Side-chain changes in an antibody Fv directed at Candida albicans PGA10

The surface covered by the binder lay on the CFEM domain of PGA10, a GPI-anchored hemophore of Candida albicans, and consisted mainly of an extended loop and the helical segments beside it. The binder was an antibody Fv with a heavy chain (HC) and a light chain (LC). All structures and effects described here came from computation, and none was measured.

Target sequence: NAYTAYPSVAKTASINGFADKIYDQLPECAKECVKQSTSNTPCPYWDTGCLCVMPQFGGAIGDCVAKNCKGKEVDSVESLATSICSSAGVGEPYWMIPSSVSDALAKAANAA

Starting design: VH: EVQLVQSGAEVKKPGSSVKVSCKASGYISVFDFFSWVRQAPGQGLEWMGEIYLLEGLTYYAQKFQGRVTITADESTSTAYMELSSLRSEDTAVYYCARSNVDTRLYDYWGQGTLVTVSS VL: NFMLTQPHSVSESPGKTVTISCTRSSGKISNHDVQWYQQRPGSAPTTVIYRTNERPSGVPDRFSGSIDSSSNSASLTISGLKTEDEADYYCQSADTILKIWVFGGGTKLTVL

Here is the predicted structure of the unmutated complex.
Amino acid sequence: NAYTAYPSVAKTASINGFADKIYDQLPECAKECVKQSTSNTPCPYWDTGCLCVMPQFGGAIGDCVAKNCKGKEVDSVESLATSICSSAGVGEPYWMIPSSVSDALAKAANAA
Amino acid sequence: EVQLVQSGAEVKKPGSSVKVSCKASGYISVFDFFSWVRQAPGQGLEWMGEIYLLEGLTYYAQKFQGRVTITADESTSTAYMELSSLRSEDTAVYYCARSNVDTRLYDYWGQGTLVTVSS
Amino acid sequence: NFMLTQPHSVSESPGKTVTISCTRSSGKISNHDVQWYQQRPGSAPTTVIYRTNERPSGVPDRFSGSIDSSSNSASLTISGLKTEDEADYYCQSADTILKIWVFGGGTKLTVL
Repeated sequence: NAYTAYPSVAKTASINGFADKIYDQLPECAKECVKQSTSNTPCPYWDTGCLCVMPQFGGAIGDCVAKNCKGKEVDSVESLATSICSSAGVGEPYWMIPSSVSDALAKAANAA
Repeated sequence: EVQLVQSGAEVKKPGSSVKVSCKASGYISVFDFFSWVRQAPGQGLEWMGEIYLLEGLTYYAQKFQGRVTITADESTSTAYMELSSLRSEDTAVYYCARSNVDTRLYDYWGQGTLVTVSS
Repeated sequence: NFMLTQPHSVSESPGKTVTISCTRSSGKISNHDVQWYQQRPGSAPTTVIYRTNERPSGVPDRFSGSIDSSSNSASLTISGLKTEDEADYYCQSADTILKIWVFGGGTKLTVL
């Protein structure tokens, strides 16, 4: 592990570097979804940019959101994820998820 | 330091398929994308799709969805683009380009592969 | 999706400044990175601007990129125009949700 100390997370209990940045702004349907384990990635749990580029991590979140959220809730999650990944220095499209997950999110966003 | 060398020109009949290769020399990261861009004679650039090497994720322009398959072989540092059900309007020069997830800068381009579809 | 519209051609004299526009048909262009590519006849394209206003190594600082939110457009500006700048120029931007990229129609720059 290149990181022997964890940075302090000021606002909420530390979940992971992706969730911590957006947790308080998420719709309730997505709050459990962002609590995915980071152990199937090589990322330090607090490293937002690393998590953003790991499709196994982002995909698991996206699948959960597509199943539990709909309409504007999905739009909100996608906007928040895009924003924090862009801020972490990841190039467009910022939040790396499989196209099958993107399709599922689009379908959920359109559910009335 | 990275060079992308594409396979040679091809002449194909309508209804057939073509598979163009793009071999990278030099360092390639799992965080790299290989993107495919084509250009019909006298026309502009057209983005077809790409592969993100981590997990082999593919993304395709809607126009080509169902006809294009982009793959990569890590052991040979080679990306492939296969286009099926060829039509005369698929006649074009096909380019590959490399970028990294951080910048999305196409810092290396292949030399282009002319594919001619004629009956 | 969306389209990127560029003028078909522009021309200007050596030493002068030229601006090539790129207008996005839907979605805010300011929410996306814009790339600019130069292509000389018979050659593969090369990148002259990425991330809207950054230059790859080796590209002279007389090339610059910008965004105008009010017209929903990006611009490539080439100052101190040289005859070697005569080429076709393409803009590119993305659909962040669908994770796909779109090129503009291209602009033929003539240096008189």

Numbering is sequential along each chain. Binder residues are marked HC or LC, and unmarked residues belong to the target. Each mutant was made from, and compared with, the best design so far, called the parent.

The first mutant combined HC E55→D and HC D102→Y. The glutamate had rested on P55, and the aspartate had formed a backbone-to-backbone hydrogen bond with G91. I read the pair as a predicted gain for binding, and it became the parent. HC Y102 kept the bond and settled against V53 and V90, while HC D55 only grazed P55. Covering the valines with a ring probably helped, although neither change was tested alone.

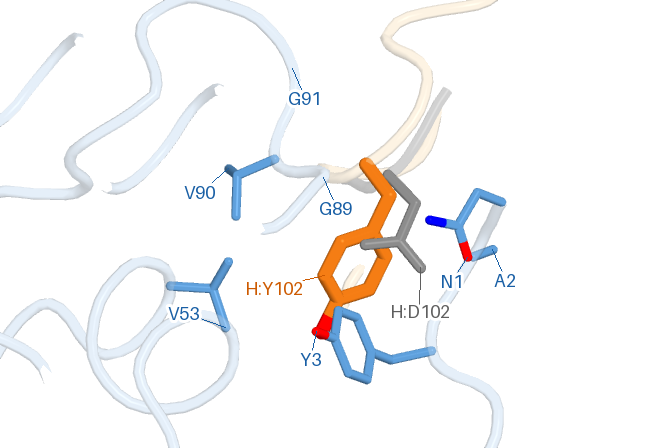
HC D102→Y near V53, V90 and G91, with the old side chain gray, the new one orange and target residues blue. Dashes in these pictures mark polar contacts in a single prediction; the text goes by what most predictions agree on, which may be fewer bonds.

HC L57→M and LC R51→T replaced a leucine lying on P55 and P98 and an arginine that skimmed G89 and V90. Binding was expected to be essentially unaltered, and the parent stayed. The methionine held only P98, the threonine had no lasting contact, and HC Y102 left the valines. The contacts did not explain why these losses cost so little.

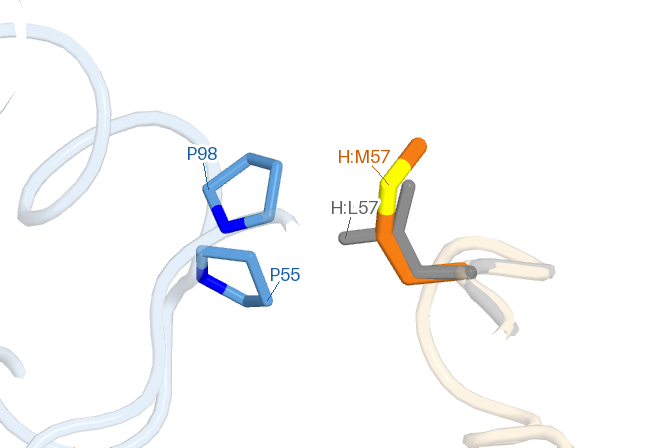
HC L57→M beside P55 and P98.

HC Y102→F and LC D33→Y altered the ring on V53 and V90 and an aspartate whose backbone bonded to E92 despite their like charges. The computed effect on binding was about null, and neither was kept. The phenylalanine retained the tyrosine's contacts and added Y6, suggesting that the hydroxyl was dispensable. LC Y33 preserved the backbone bond and lay against G91 and E92.

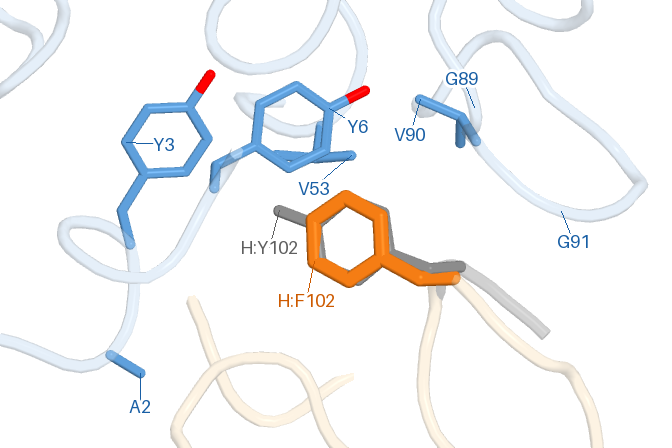
HC Y102→F with Y6, V53, V90 and G91.

LC D33→Y, beside E92, was next paired with HC Y52→W, where the tyrosine had bonded to the V53 backbone and touched P55 and M96. The pair greatly destabilized the modelled complex and was discarded. No reliable binding arrangement emerged. Since LC Y33 had been tolerated in the previous mutant, the likelier cause was the tryptophan, which is bulkier and lacks the hydroxyl.

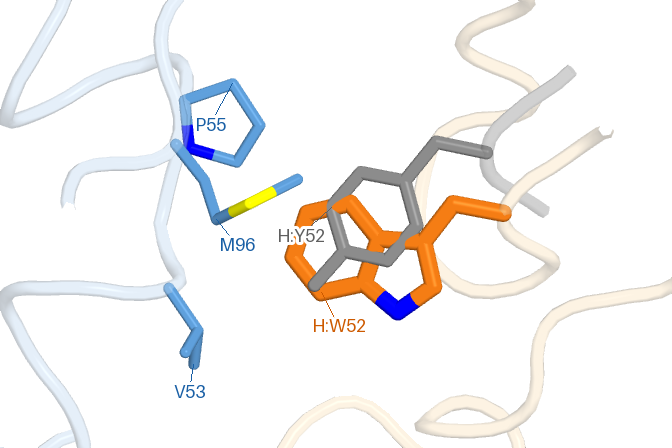
HC Y52→W with V53, P55 and M96.

LC A94→S and LC K99→H replaced an alanine against E92 and a lysine that touched P93 and I97 and bonded to the W95 backbone. Predicted binding strength was higher than for the parent, and both were carried forward. The serine hydrogen-bonded to E92, which lost LC H32 but gained packing from HC R104, and the histidine lay on P93 and M96. A small donor suits a carboxylate and a ring suits nonpolar neighbors, so either could have contributed.

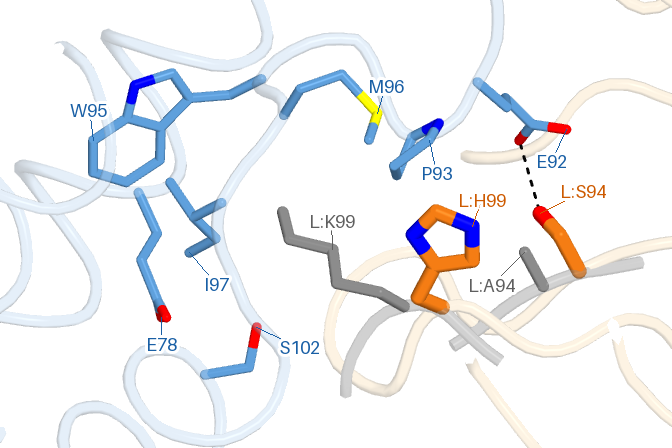
LC K99→H and LC A94→S with E92, P93, W95, M96 and I97.

LC D33→H and LC T96→R changed the aspartate next to E92 and a threonine spanning E92, P93 and Y94. This amounted to a predicted loss for binding, and the parent stood. The histidine bonded to Y94, and the arginine to T82 while leaving E92. The new bonds perhaps failed to repay the loss of a compact fit on the loop.

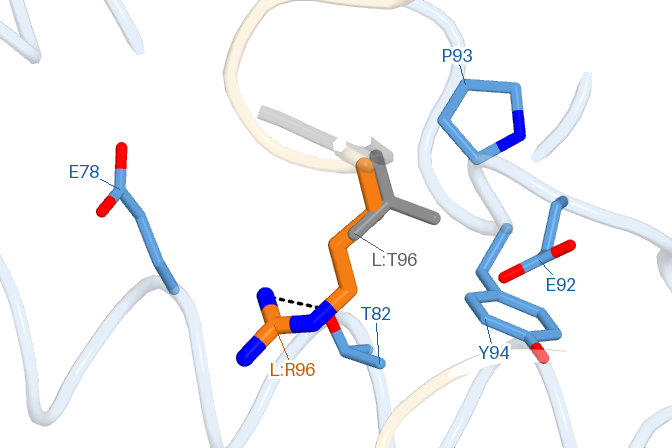
LC T96→R among T82, E92, P93 and Y94.

HC T58→H and LC H32→K involved residues in marginal contact with S99 and E92, respectively. Given these changes, binding was expected to be diminished, and both were dropped. The new side chains remained just as marginal, with no salt bridge from lysine to E92, so the contacts offered no explanation.

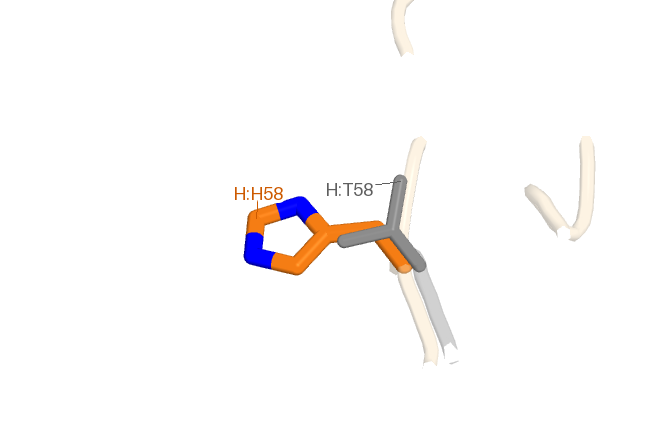
HC T58→H, with no target residue near enough to be drawn.

LC N31→K and LC W101→F replaced an asparagine without a stable contact and a tryptophan against E92. The computed effect on binding was favorable, and this mutant became the parent. The lysine brushed E92 and Y94, the phenylalanine stayed on E92, and LC H32 regained its hydrogen bond to that glutamate. Added positive charge or a smaller ring may have improved the surroundings of E92.

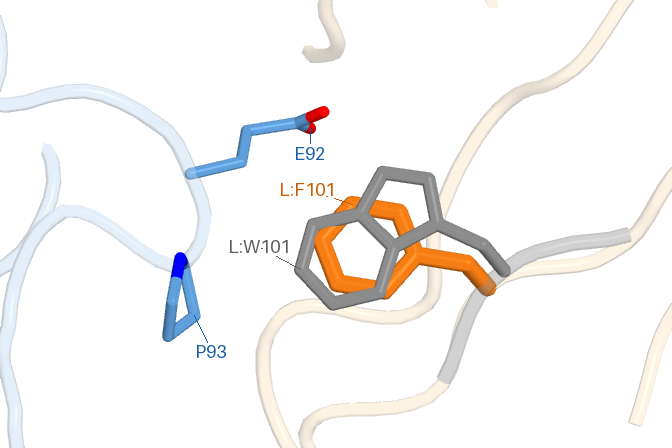
LC W101→F beside E92 and P93.

LC D33→N was combined with the reversal LC F101→W. Both old residues touched E92, and the aspartate now also bonded to Y94. The modelled complex was about as stable as before, so the parent was retained. Both replacements stayed on E92, but the Y94 and LC H32 bonds vanished, and HC Y102 traded the valines for N1. Either ring therefore seemed acceptable at LC 101.

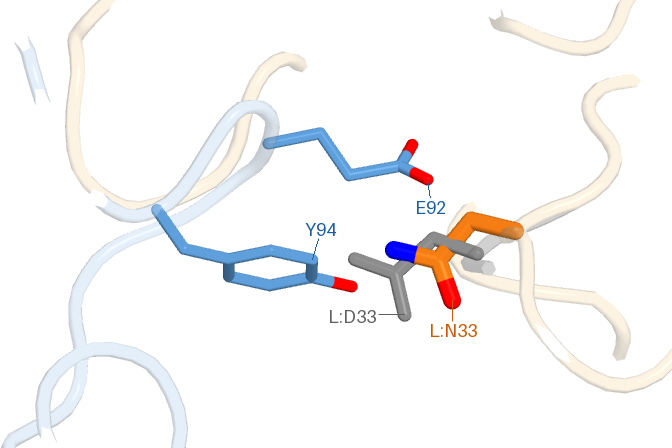
LC D33→N beside E92 and Y94.

HC D55→W and LC I97→Y enlarged an aspartate on P55 and an isoleucine that touched E78 and bonded through its backbone to S102. Predicted binding was weaker than for the parent, which remained. The tryptophan added Q56 and the tyrosine reached A106, but hydrogen bonds to S102, E92 and Y94 were lost. The extra bulk may have shifted the LC on the target.

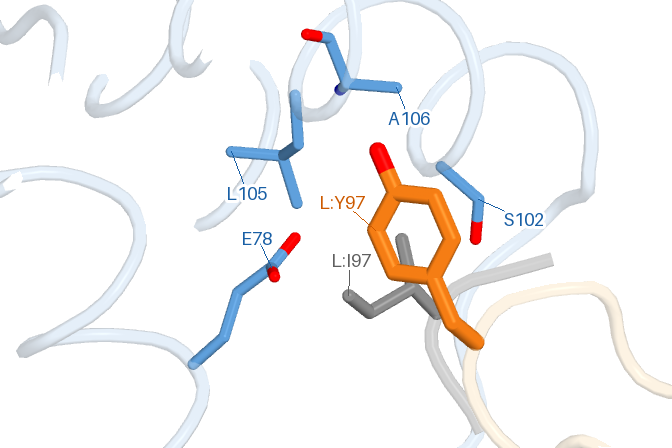
LC I97→Y with E78, S102, L105 and A106.

HC Y102→T and LC H99→K removed the rings lying on V53 and V90 and on P93 and M96. The prediction was a large loss for binding, and neither was adopted. The threonine kept only the backbone bond to G91, the lysine resumed its earlier contacts, and HC Y59 lost its packing on M96, P98 and S99. Reduced nonpolar coverage was the probable cause, though it could not be assigned to one change.

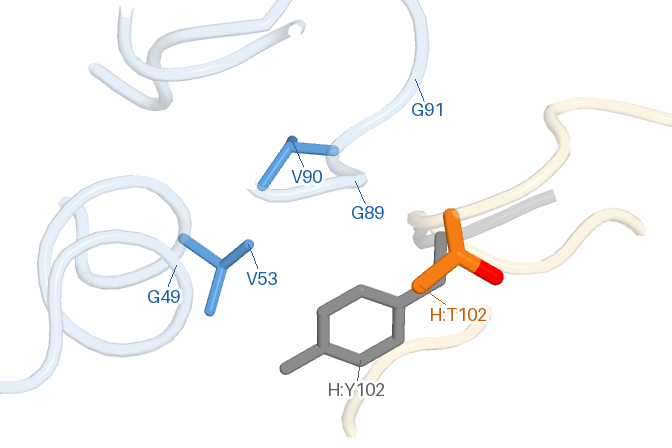
HC Y102→T near V53, V90 and G91.

LC H32→Y and LC H99→T replaced one histidine bonded to E92 and another resting on P93 and M96. Binding was expected to be greatly diminished, and the parent was kept. The tyrosine scarcely reached E92, and the threonine lost M96 while bonding to S102. New polar contacts with E78, including a salt bridge from LC K31, apparently could not compensate.

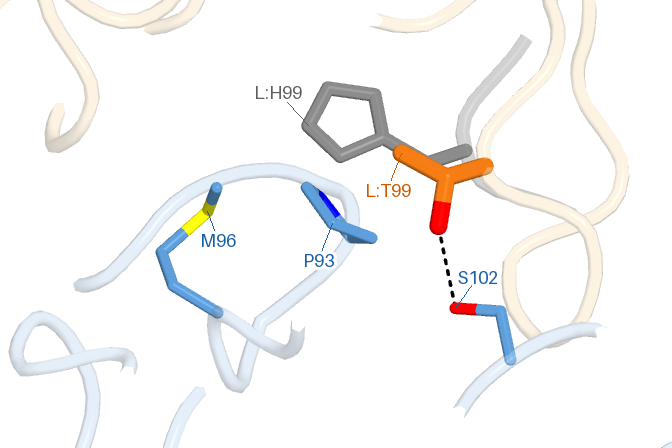
LC H99→T with P93, M96 and S102.

HC D55→E and LC D33→N changed the aspartate on P55 and the one contacting E92 and Y94. The computed effect was probably unfavorable, and the pair was set aside. Contacts with P55 and E92 persisted, but the Y94 bond disappeared, as did packing elsewhere on V53, E78 and P98. Because LC N33 had appeared in a neutral mutant, suspicion fell tentatively on the longer glutamate.

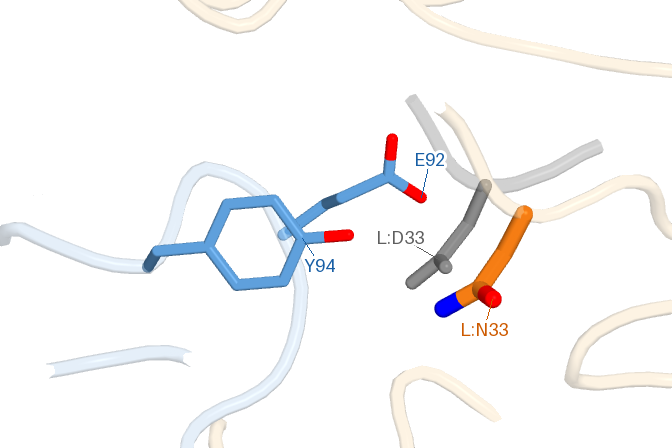
LC D33→N with E92 and Y94.

LC D33→H and LC S94→H replaced the aspartate bonded to E92 and Y94 and the serine bonded to E92. They strongly destabilized the modelled complex and were not retained. LC H94 pressed on E92 and P93 without a hydrogen bond, LC H33 kept only its backbone bond, and HC Y59 lost M96, I97 and P98. A ring was plausibly too large for a site that had accepted alanine and serine.

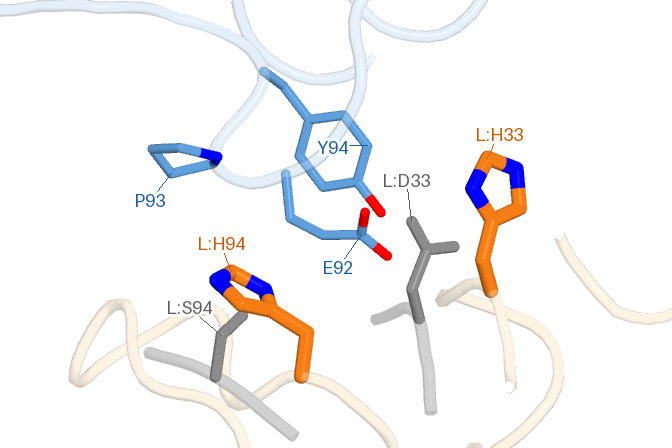
LC D33→H and LC S94→H around E92, P93 and Y94.

LC K31→H and LC H32→Y exchanged a lysine lightly touching E92 and Y94 and the histidine bonded to E92. Predicted binding strength fell far below that of the parent, which stayed. LC H31 made no steady contact, and the tyrosine again failed to bond to E92. Its presence in two large losses implicated LC Y32, although it was never tested alone.

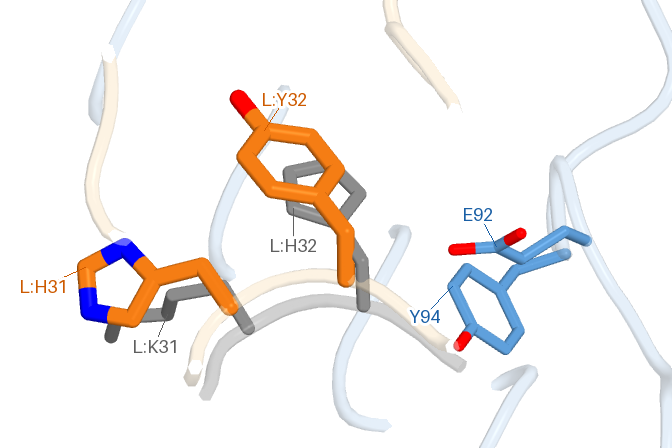
LC H32→Y and LC K31→H near E92 and Y94.

LC D33→H and LC T96→R were then repeated on the current parent, where both old residues contacted E92 and Y94 and the threonine also touched P93. I again read the result as a predicted loss, and the pair was dropped. The histidine bonded to Y94, the arginine left E92 for T82, LC H32 lost its bond, and HC Y102 moved from the valines to Y6. Reaching outward appeared to cost more at the loop than it returned.

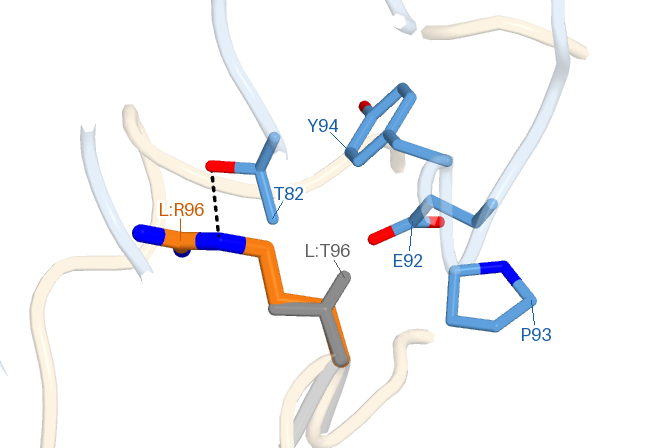
LC T96→R with T82, E92, P93 and Y94.

The best design overall was thus the eighth mutant, carrying HC E55→D, HC D102→Y, LC N31→K, LC A94→S, LC K99→H and LC W101→F. It was predicted to bind far better than the start, with a confidently modelled interface.

Final design: VH: EVQLVQSGAEVKKPGSSVKVSCKASGYISVFDFFSWVRQAPGQGLEWMGEIYLLDGLTYYAQKFQGRVTITADESTSTAYMELSSLRSEDTAVYYCARSNVYTRLYDYWGQGTLVTVSS VL: NFMLTQPHSVSESPGKTVTISCTRSSGKISKHDVQWYQQRPGSAPTTVIYRTNERPSGVPDRFSGSIDSSSNSASLTISGLKTEDEADYYCQSSDTILHIFVFGGGTKLTVL

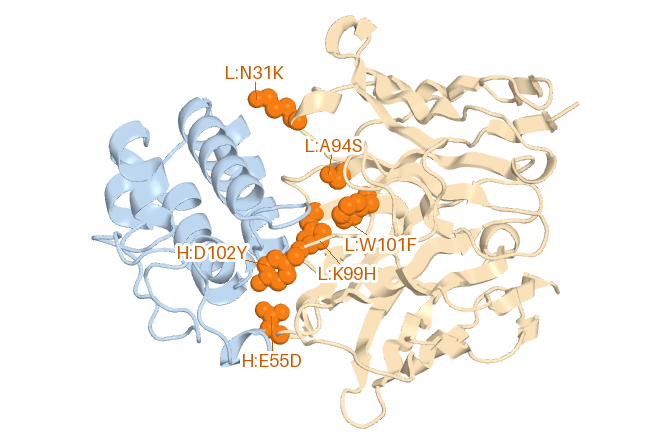
The whole final complex, with the target pale blue, the binder pale orange and side chains that differ from the start as orange spheres.

The predictions favored a binder that covered the target's nonpolar residues with rings: tyrosine or phenylalanine at HC 102 over V53 and V90, histidine at LC 99 on P93 and M96, and HC Y52 on P55 and M96. HC Y59, though never varied, lost contacts in several weaker mutants, and backbone bonds from HC 101 and HC 102 held G91. Around E92 they favored modestly sized polar side chains, namely LC H32, LC S94 and LC T96, with either tested ring at LC 101. Removing the like charge at LC 33 brought no evident benefit.

They disfavored mutants with tryptophan at HC 52 or HC 55, threonine at HC 102, bulkier residues at LC 94, LC 96 or LC 97, or replacement of the histidines at LC 32 and LC 99. Since changes always came in pairs, these preferences remained inferences, but new contacts at the rim generally did not make up for a looser predicted hold on the loop from V90 to P98.